# A nanobody against a putative bacterial antidote protein

The starting design is a 116-residue nanobody that lays its three CDRs and part of its framework against a bacterial putative addiction module antidote protein. It covers a largely helical surface and a loop near the target's N-terminus.

Target sequence: MTLETMPFDIAEHLNTPEEIREFLQEVAATGDESDFIHALSTAARAKGMTEIAKKVGVTRSSLYRSLAKSGNPRFSTIYKVTKALGVKLVVV

Starting nanobody: EVQLVESGGGLVQPGRSLTLSCAASGFTISHFPLGWYRQAPGKQRELVAAIYVRYTLSADSVKGRFTISRDNAKNSIYLQMNSLRPEDTALYYCAAFDMDTGVDYWGQGTQVTVSS

Folding the sequences together gives this model.
Amino acid sequence: MTLETMPFDIAEHLNTPEEIREFLQEVAATGDESDFIHALSTAARAKGMTEIAKKVGVTRSSLYRSLAKSGNPRFSTIYKVTKALGVKLVVV
Amino acid sequence: EVQLVESGGGLVQPGRSLTLSCAASGFTISHFPLGWYRQAPGKQRELVAAIYVRYTLSADSVKGRFTISRDNAKNSIYLQMNSLRPEDTALYYCAAFDMDTGVDYWGQGTQVTVSS
């Protein structure tokens, strides 16, 4: 049962670029690819889905669909989302 | 049917410790964001701690004292509460968020009372 004024969403607790980066880093290190795609969705919602979609060059609904559990985004989409979030992908 | 059932609440003295448990049924928690919320009398419900895969966060008011963890084999999450204070007195709720459907699942809560 949910209360109308207090939905559970991790995105509401990612308030700085550093918090977003740390969230994505931990999920990338410890989850599977679906976990990371969902983490990108969470980070995009924390920053502003409309803003991120604009920077990526897609509609808001298209971006949401690509980053859903059943989505299979192209790597170019993933790269553009990370860039829009101010996060770098690196190989170590 | 999806259920979250909290346990482990009770009356404790300041400075003591308590462990809350939340058992999930009707879904597998391993890839869900999960968290603990609390609501004190006359206050809004607030996030205490959350976990997604191994990423954790905690509210500033409990940082260093409360630790969230998960056990996928038992389909459960836990909240270890150390150095309890009277202001930690609240009804504590377990919650899960389904990012694909947007549906939140909440337990009914377990009461924690910290008093001399």
């Amino acid at each position: 049962m949910t209360l109308e004024t207090m939905p559970f969403d991790i995105a509401e607790h990612l308030n700085t670029p550093e918090e977003i980066r740390e969230f994505l880093q931990e999920v990338a290190a410890t989850g599977d690819e679906s976990d990371f795609i969902h983490a990108l969705s969470t980070a995009a919602r924390a920053k502003g889905m409309t803003e991120i979609a604009k920077k990526v060059g897609v509609t808001r609904s298209s971006l949401y669909r690509s980053l859903a559990k059943s989505g299979n985004p192209r790597f170019s989409t993933i790269y553009k989302v990370t860039k829009a979030l101010g996060v770098k992908l690196v190989v170590v | 049917e999806v259920q979250l059932v909290e346990s482990g609440g009770g009356l404790v003295q300041p400075g003591r410790s308590l462990t809350l448990s939340c058992a999930a049924s009707g879904f597998t928690i391993s890839h869900f964001p999960l968290g603990w919320y609390r609501q004190a009398p006359g206050k809004q419900r607030e996030l205490v701690a959350a976990i997604y895969v191994r990423y954790t966060l905690s509210a500033d008011s409990v940082k260093g004292r409360f630790t969230i963890s998960r056990d996928n084999a038992k389909n459960s999450i836990y909240l270890q509460m150390n150095s309890l204070r009277p202001e930690d007195t609240a009804l504590y709720y377990c919650a899960a968020f389904d990012m694909d459907t947007g549906v939140d699942y909440w337990g009914q809560g377990t009461q924690v009372t910290v008093s001399s």

Numbering is sequential along each chain, with no antibody scheme. On the helices, the binder's Tyr52 and Tyr55 meet a patch around target Phe23, while binder His31 and Asp100 hydrogen-bond to target Asp35 and His38, respectively. In the target's loop, Phe8 is surrounded by the binder's Pro33, Tyr37, Leu47, Ala50 and Phe97. All structures and binding effects here are computed, not measured in a laboratory.

## Mutant 1: methionine 99 to valine

The binder's Met99, in CDR3, rests against target His38. With valine, the modelled interaction is essentially unchanged. The shorter, branched side chain keeps that contact and also touches target Lys69, so methionine's length seems unnecessary. The starting design remains the current lead.

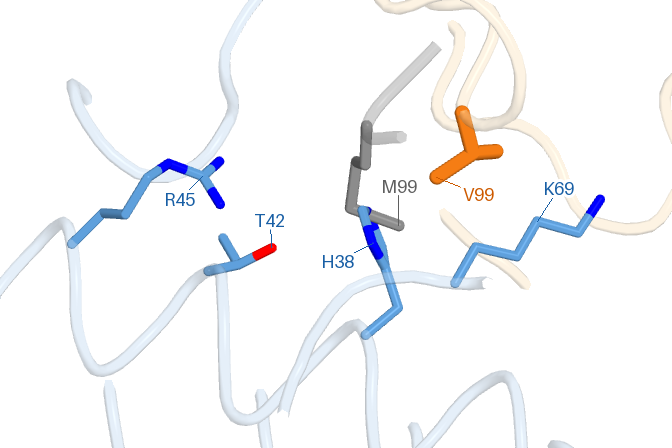
Methionine 99 to valine near target His38 and Lys69, with the old side chain gray, the new one orange and target residues blue. Only one of the repeated predictions is pictured each time, with dashes for its possible hydrogen bonds; some don't hold up in repeat predictions, and the text doesn't count them.

## Mutant 2: aspartate 104 to leucine

Further along CDR3, Asp104 touches target Thr2 and Pro7 and hydrogen-bonds to the backbone of target Phe8. Leucine is about equal by the score and is not kept. It cannot make the bond, but it and binder Trp106 both pick up target Met6, which may compensate.

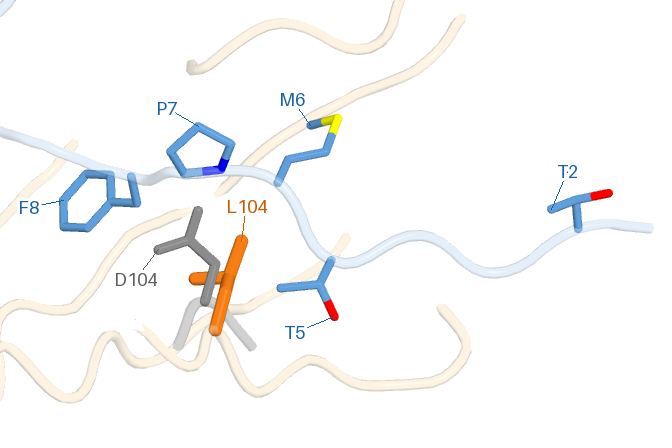
Aspartate 104 to leucine, beside target Met6, Pro7 and Phe8.

## Mutant 3: phenylalanine 97 to glutamine

Phe97 of CDR3 lies against target Phe8. The substitution is computed to be favorable, and this mutant becomes the current lead. Gln97 still contacts Phe8 and adds a hydrogen bond to its backbone. An amide probably suits this spot because a loop offers backbone polar groups that a phenyl ring cannot satisfy.

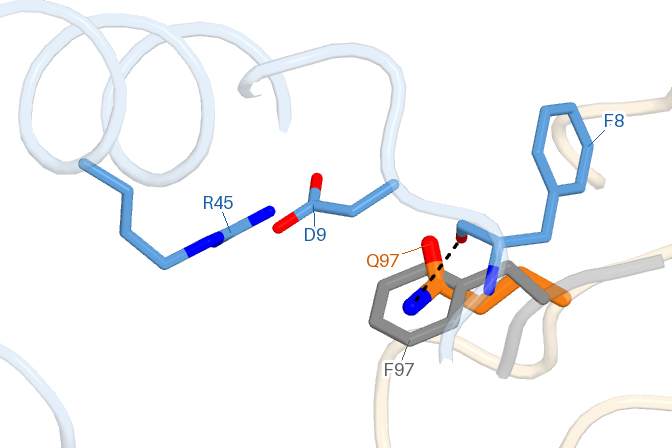
Phenylalanine 97 to glutamine, with target Phe8, Asp9 and Arg45.

## Mutant 4: alanine 50 to arginine

Ala50, in CDR2, also touches target Phe8. With arginine, the modelled interaction gets much weaker, and alanine stays. The complex cannot be placed reliably, so there are no new contacts to read. Most likely a long, charged side chain does not fit the close quarters around the target's ring.

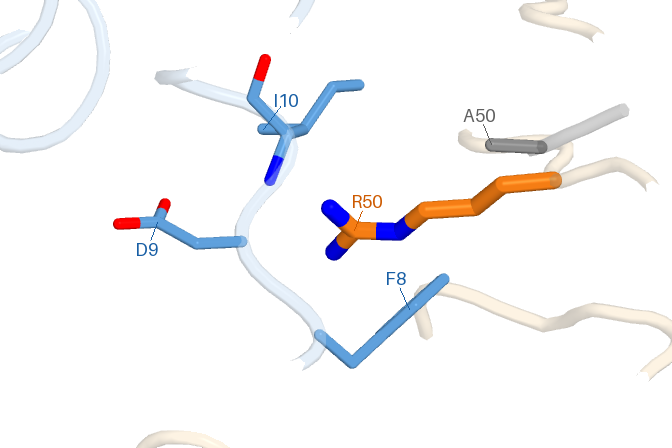
Alanine 50 to arginine, near target Phe8, Asp9 and Ile10.

## Mutant 5: tyrosine 55 to phenylalanine and aspartate 100 to glutamate

Tyr55 of CDR2 leans on target Phe23 and Glu26. Asp100 of CDR3 hydrogen-bonds to target His38 and to the backbone of target Lys69. Together the substitutions make little computed difference, and the pair is set aside. Phe55 adds target Leu14 and Glu22, while Glu100 holds Lys69 but loses the His38 bond. A gain may offset a loss, or neither may matter much.

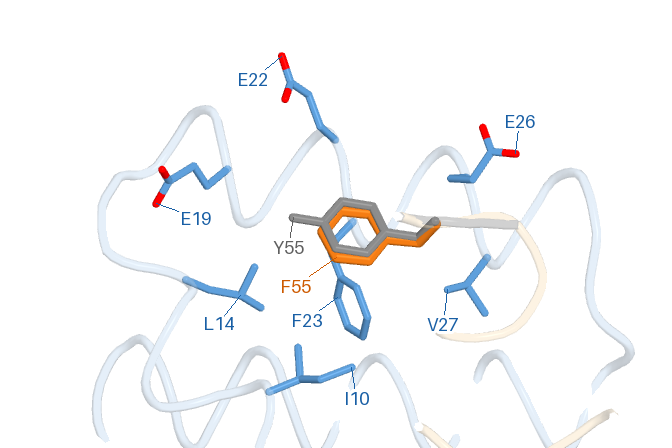
Tyrosine 55 to phenylalanine, among target Leu14, Glu22, Phe23 and Glu26.

## Mutant 6: tyrosine 52 to asparagine

In the current lead, Tyr52 of CDR2 sits against target Phe23, Val27 and Asp35 and hydrogen-bonds to that aspartate's backbone. The asparagine mutant is expected to be a far weaker binder and is dropped. Its position on the target is uncertain. Asparagine can form hydrogen bonds, but presumably lacks the reach and nonpolar surface to cover this patch.

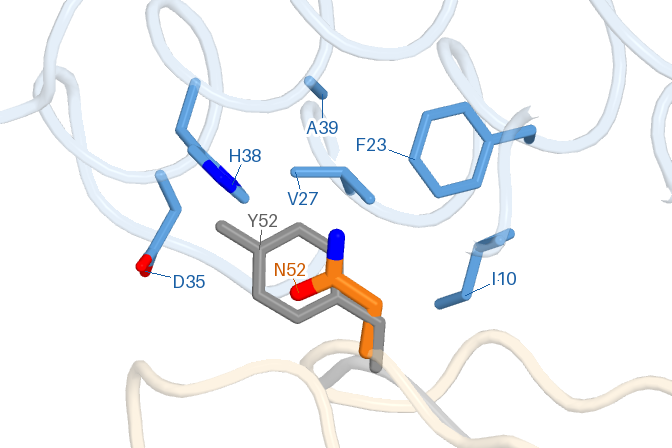
Tyrosine 52 to asparagine, with target Phe23, Val27 and Asp35.

## Mutant 7: aspartate 104 to leucine, alongside Gln97

With Gln97 in the binder, its Asp104 touches target Pro7 and Phe8 and still bonds to the Phe8 backbone. Here leucine is computed to be unfavorable, so aspartate stays. Leu104 contacts only Phe8, without the bond, and binder Val53 loses target Gly31. The Met6 contacts gained in mutant 2 do not appear, which may explain why the same substitution costs more in this background.

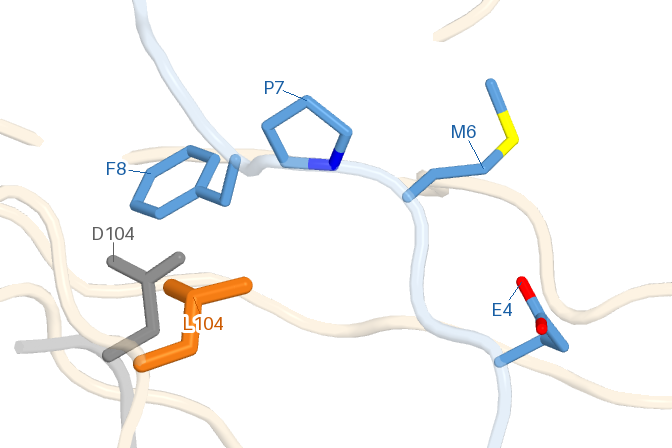
Aspartate 104 to leucine, near target Glu4, Met6, Pro7 and Phe8.

## Mutant 8: tyrosine 52 to arginine

Arginine replaces the binder ring that spans target Phe23, Val27 and Asp35. The result is far inferior by the score and is discarded. No dependable binding geometry emerges. Although arginine could in principle pair with Asp35, this result and the asparagine one suggest that the site needs tyrosine's aromatic packing.

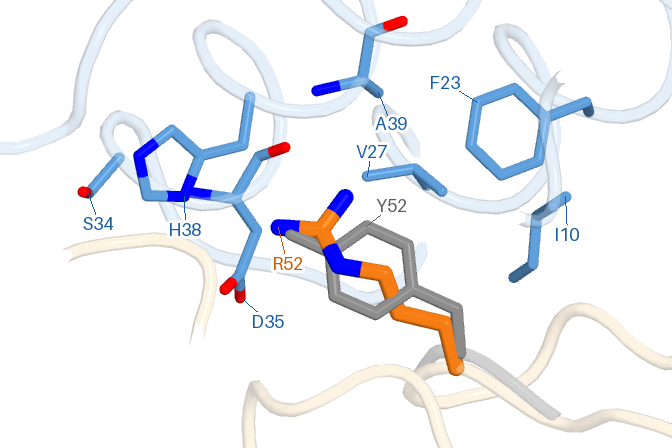
Tyrosine 52 to arginine, overlaid on the earlier design's pose, with target Phe23, Val27 and Asp35.

## Mutant 9: histidine 31 to asparagine

His31, in CDR1, touches and hydrogen-bonds to target Asp35. The modelled interaction gets weaker with asparagine, and histidine is retained. Asn31 makes a backbone hydrogen bond with target Lys69 instead, and binder Val53 parts from target Gly31. The new bond seems a poor exchange for the hold on Asp35.

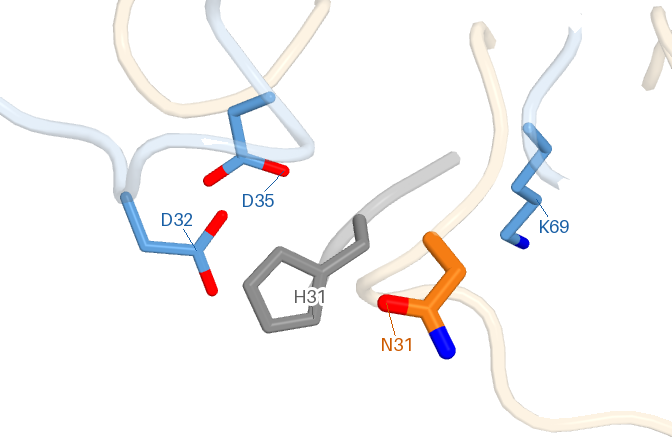
Histidine 31 to asparagine, beside target Asp32, Asp35 and Lys69.

## Mutant 10: glycine 35 to phenylalanine and aspartate 100 to leucine

Gly35 of CDR1 only grazes target Phe8, while binder Asp100 bonds to target His38 and Lys69. This mutant is expected to be a weaker binder and goes no further. The model gives no trustworthy arrangement of the complex. Crowding near Phe8 and the loss of aspartate's hydrogen bonds are both plausible causes, but they cannot be separated.

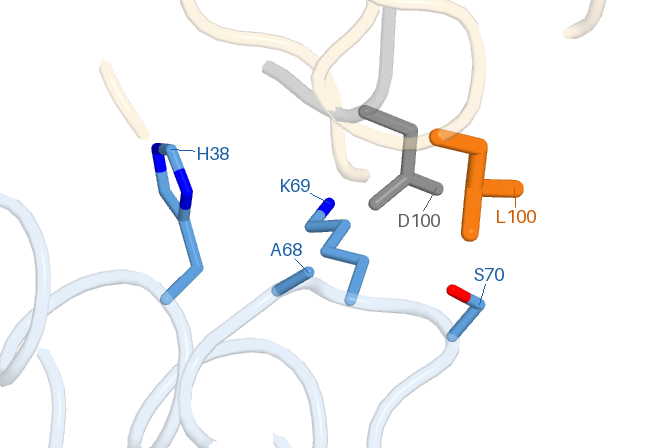
Aspartate 100 to leucine, near target His38 and Lys69.

## Mutant 11: tyrosine 55 to phenylalanine

The only change here removes the hydroxyl from binder Tyr55, which lies on target Phe23 and Glu26. The computed effect is neutral, and the current lead stands. Phe55 again adds target Leu14 and Glu22, so touching more residues does not necessarily improve predicted binding.

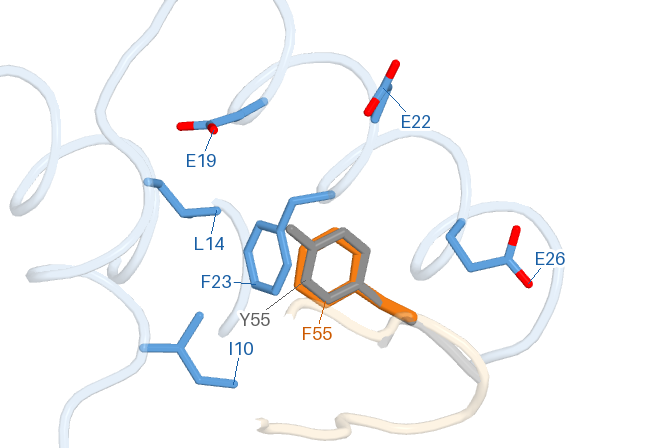
Tyrosine 55 to phenylalanine, with target Leu14, Glu22, Phe23 and Glu26.

## Mutant 12: aspartate 104 to tryptophan

A large aromatic group replaces binder Asp104, which contacts target Pro7 and Phe8 and bonds to the latter's backbone. Tryptophan is inferior by the score and is not adopted. It keeps the packing but loses the bond, which binder Tyr37 now makes instead. The binder's Leu47, Tyr52 and Val53 lose packing against target His13, Asp35 and Gly31, respectively, suggesting that the bulk shifts the wider interface.

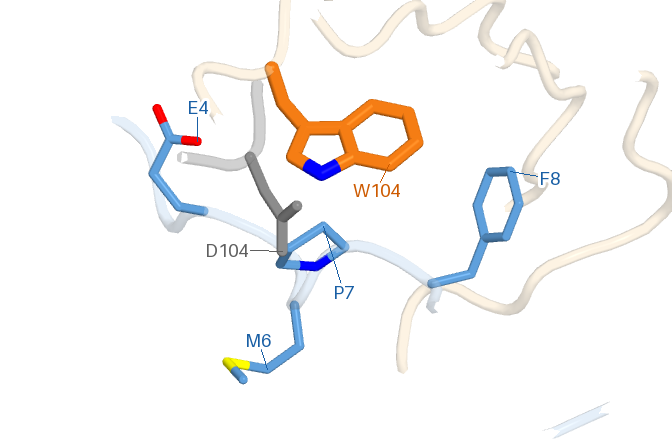
Aspartate 104 to tryptophan, beside target Pro7 and Phe8.

## Mutant 13: aspartate 104 to serine

A small hydroxyl side chain replaces the same binder aspartate against target Pro7 and Phe8. The modelled interaction gets stronger, and Ser104 joins Gln97 in the current lead. Serine preserves both the packing and the backbone bond. Binder Tyr37 gains a hydrogen bond to target His13, and binder Tyr55 and Leu57 reach target Ile10, though Gln97 loses its bond to Phe8. A compact, neutral group may satisfy the loop while avoiding the cost of partly burying a charge.

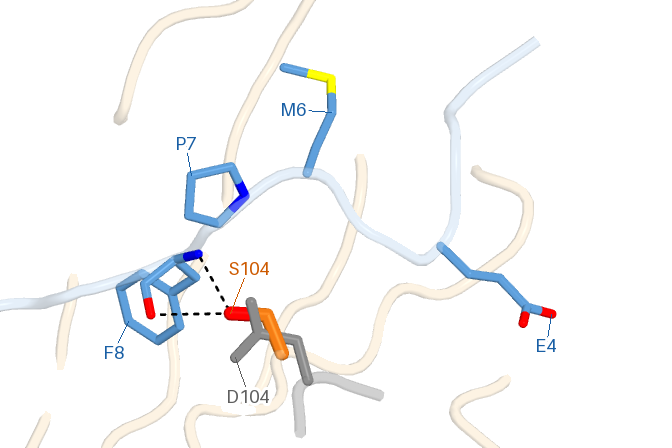
Aspartate 104 to serine, with target Met6, Pro7 and Phe8.

## Mutant 14: serine 104 to threonine

Threonine adds a methyl group where binder Ser104 touches target Pro7 and bonds to target Phe8. Predicted binding holds level, so serine stays. Thr104 keeps the backbone bond but leaves Pro7. The contacts just gained elsewhere disappear, while binder Pro33 meets target Ile10. The small hydroxyl side chain and its bond therefore seem more important than those extra contacts.

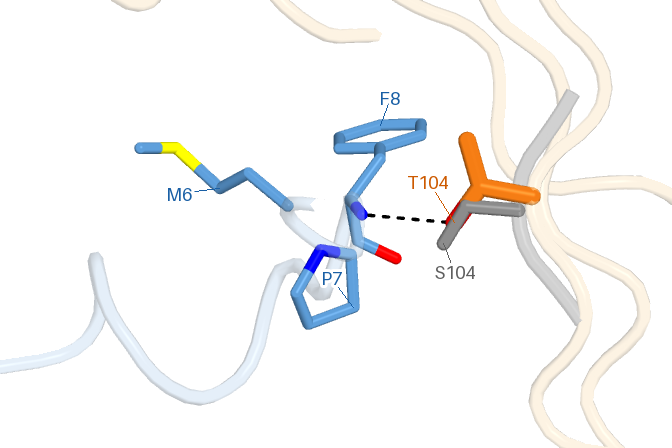
Serine 104 to threonine, near target Met6, Pro7 and Phe8.

## Mutant 15: arginine 54 to glycine

Arg54, in CDR2, lies along target Glu26 and Thr30. Removing its side chain is computed to be favorable, and Gly54 is carried forward. It makes a backbone hydrogen bond with Thr30. Binder Val53 gains target Val27 and binder Pro33 gains target Ile10, although the binder's Tyr37 and Tyr55 give up some contacts. Glycine's conformational freedom may let CDR2 settle against the end of the helix.

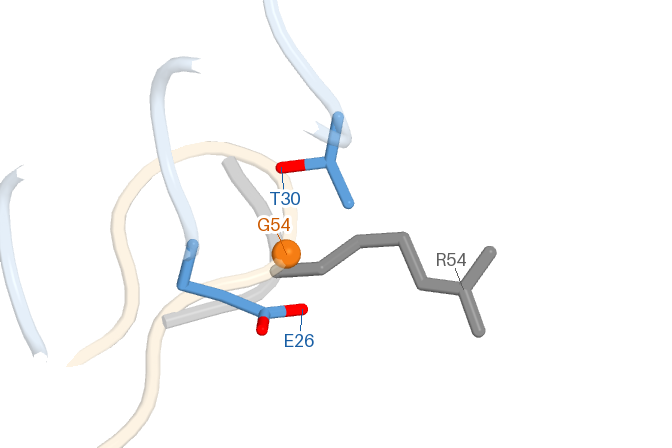
Arginine 54 to glycine, beside target Glu26 and Thr30.

## Mutant 16: tyrosine 55 to phenylalanine, alongside Gly54

Now next to a glycine, binder Tyr55 still rests on target Phe23 and Glu26. Phenylalanine is neither superior nor inferior by the score, leaving the current lead in place. It adds target Glu22, while binder Val53 loses target Asp35. The hydroxyl again appears dispensable.

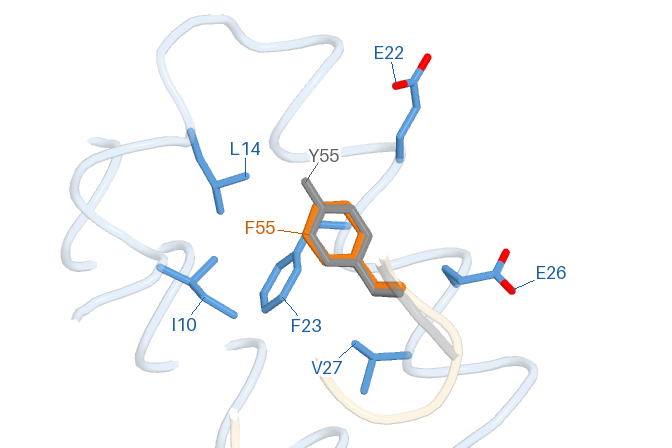
Tyrosine 55 to phenylalanine, near target Glu22, Phe23 and Glu26.

## Mutant 17: proline 33 to alanine and tyrosine 55 to phenylalanine

Pro33 of CDR1 touches target Phe8 and Ile10, and binder Tyr55 touches target Phe23 and Glu26. The double mutant is expected to be a stronger binder and becomes the current lead. Ala33 keeps proline's partners, while Phe55 adds target Ile10, Leu14 and Glu22. Binder Tyr37 bonds to target His13 and binder Gln97 to the Ile10 backbone, though binder Ala50 leaves Phe8.

Because Phe55 alone is neutral in this background, the gain appears to need Ala33, either by itself or together with Phe55. Removing proline's rigid ring may let neighboring residues adjust.

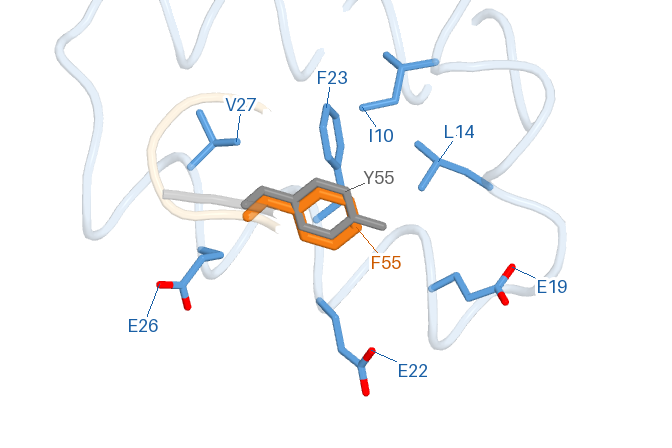
Tyrosine 55 to phenylalanine, among target Ile10, Leu14, Glu22, Phe23 and Glu26.

## The resulting design

The best design overall is mutant 17, which carries proline 33 to alanine, arginine 54 to glycine, tyrosine 55 to phenylalanine, phenylalanine 97 to glutamine and aspartate 104 to serine. It is expected to be a far stronger binder than the starting design, and its interface is predicted with confidence.

Final nanobody: EVQLVESGGGLVQPGRSLTLSCAASGFTISHFALGWYRQAPGKQRELVAAIYVGFTLSADSVKGRFTISRDNAKNSIYLQMNSLRPEDTALYYCAAQDMDTGVSYWGQGTQVTVSS

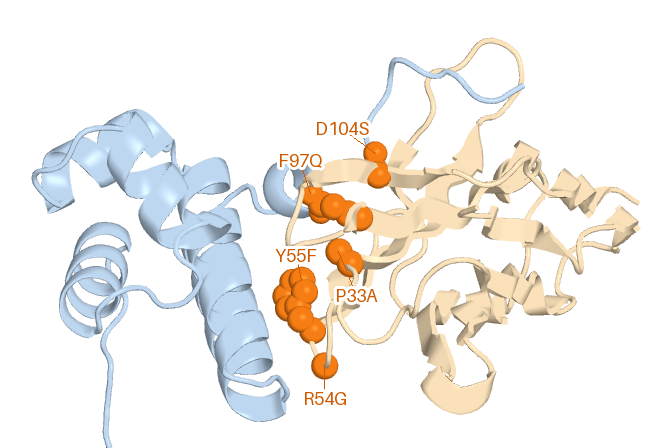
The whole final complex, with the target pale blue, the binder pale orange and side chains that differ from the start as orange spheres.

## What this target wants from a binder

Along the target's N-terminal loop, the predictions favor packing around Phe8 combined with neutral hydrogen-bonding groups for the backbone. The binder's framework Tyr37 and Trp106 cover target Met6 and Phe8. Glutamine suits binder position 97, where it ends up bonding to target Asp9 and the Ile10 backbone, and serine or threonine suits position 104.

On the helices, the predictions favor keeping binder Tyr52 against target Phe23, Val27 and Asp35, with binder His31 also holding Asp35. Elsewhere in the binder, they favor glycine at 54 and alanine at 33, the latter tested only with Phe55. Tyrosine and phenylalanine fare alike at 55 when compared directly, as do methionine and valine at 99.

The binder substitutions to avoid most, by these predictions, are asparagine or arginine at 52 and arginine at 50. Smaller penalties come with asparagine at 31, with Phe35 and Leu100 together, and with leucine or tryptophan at 104 once Gln97 is present.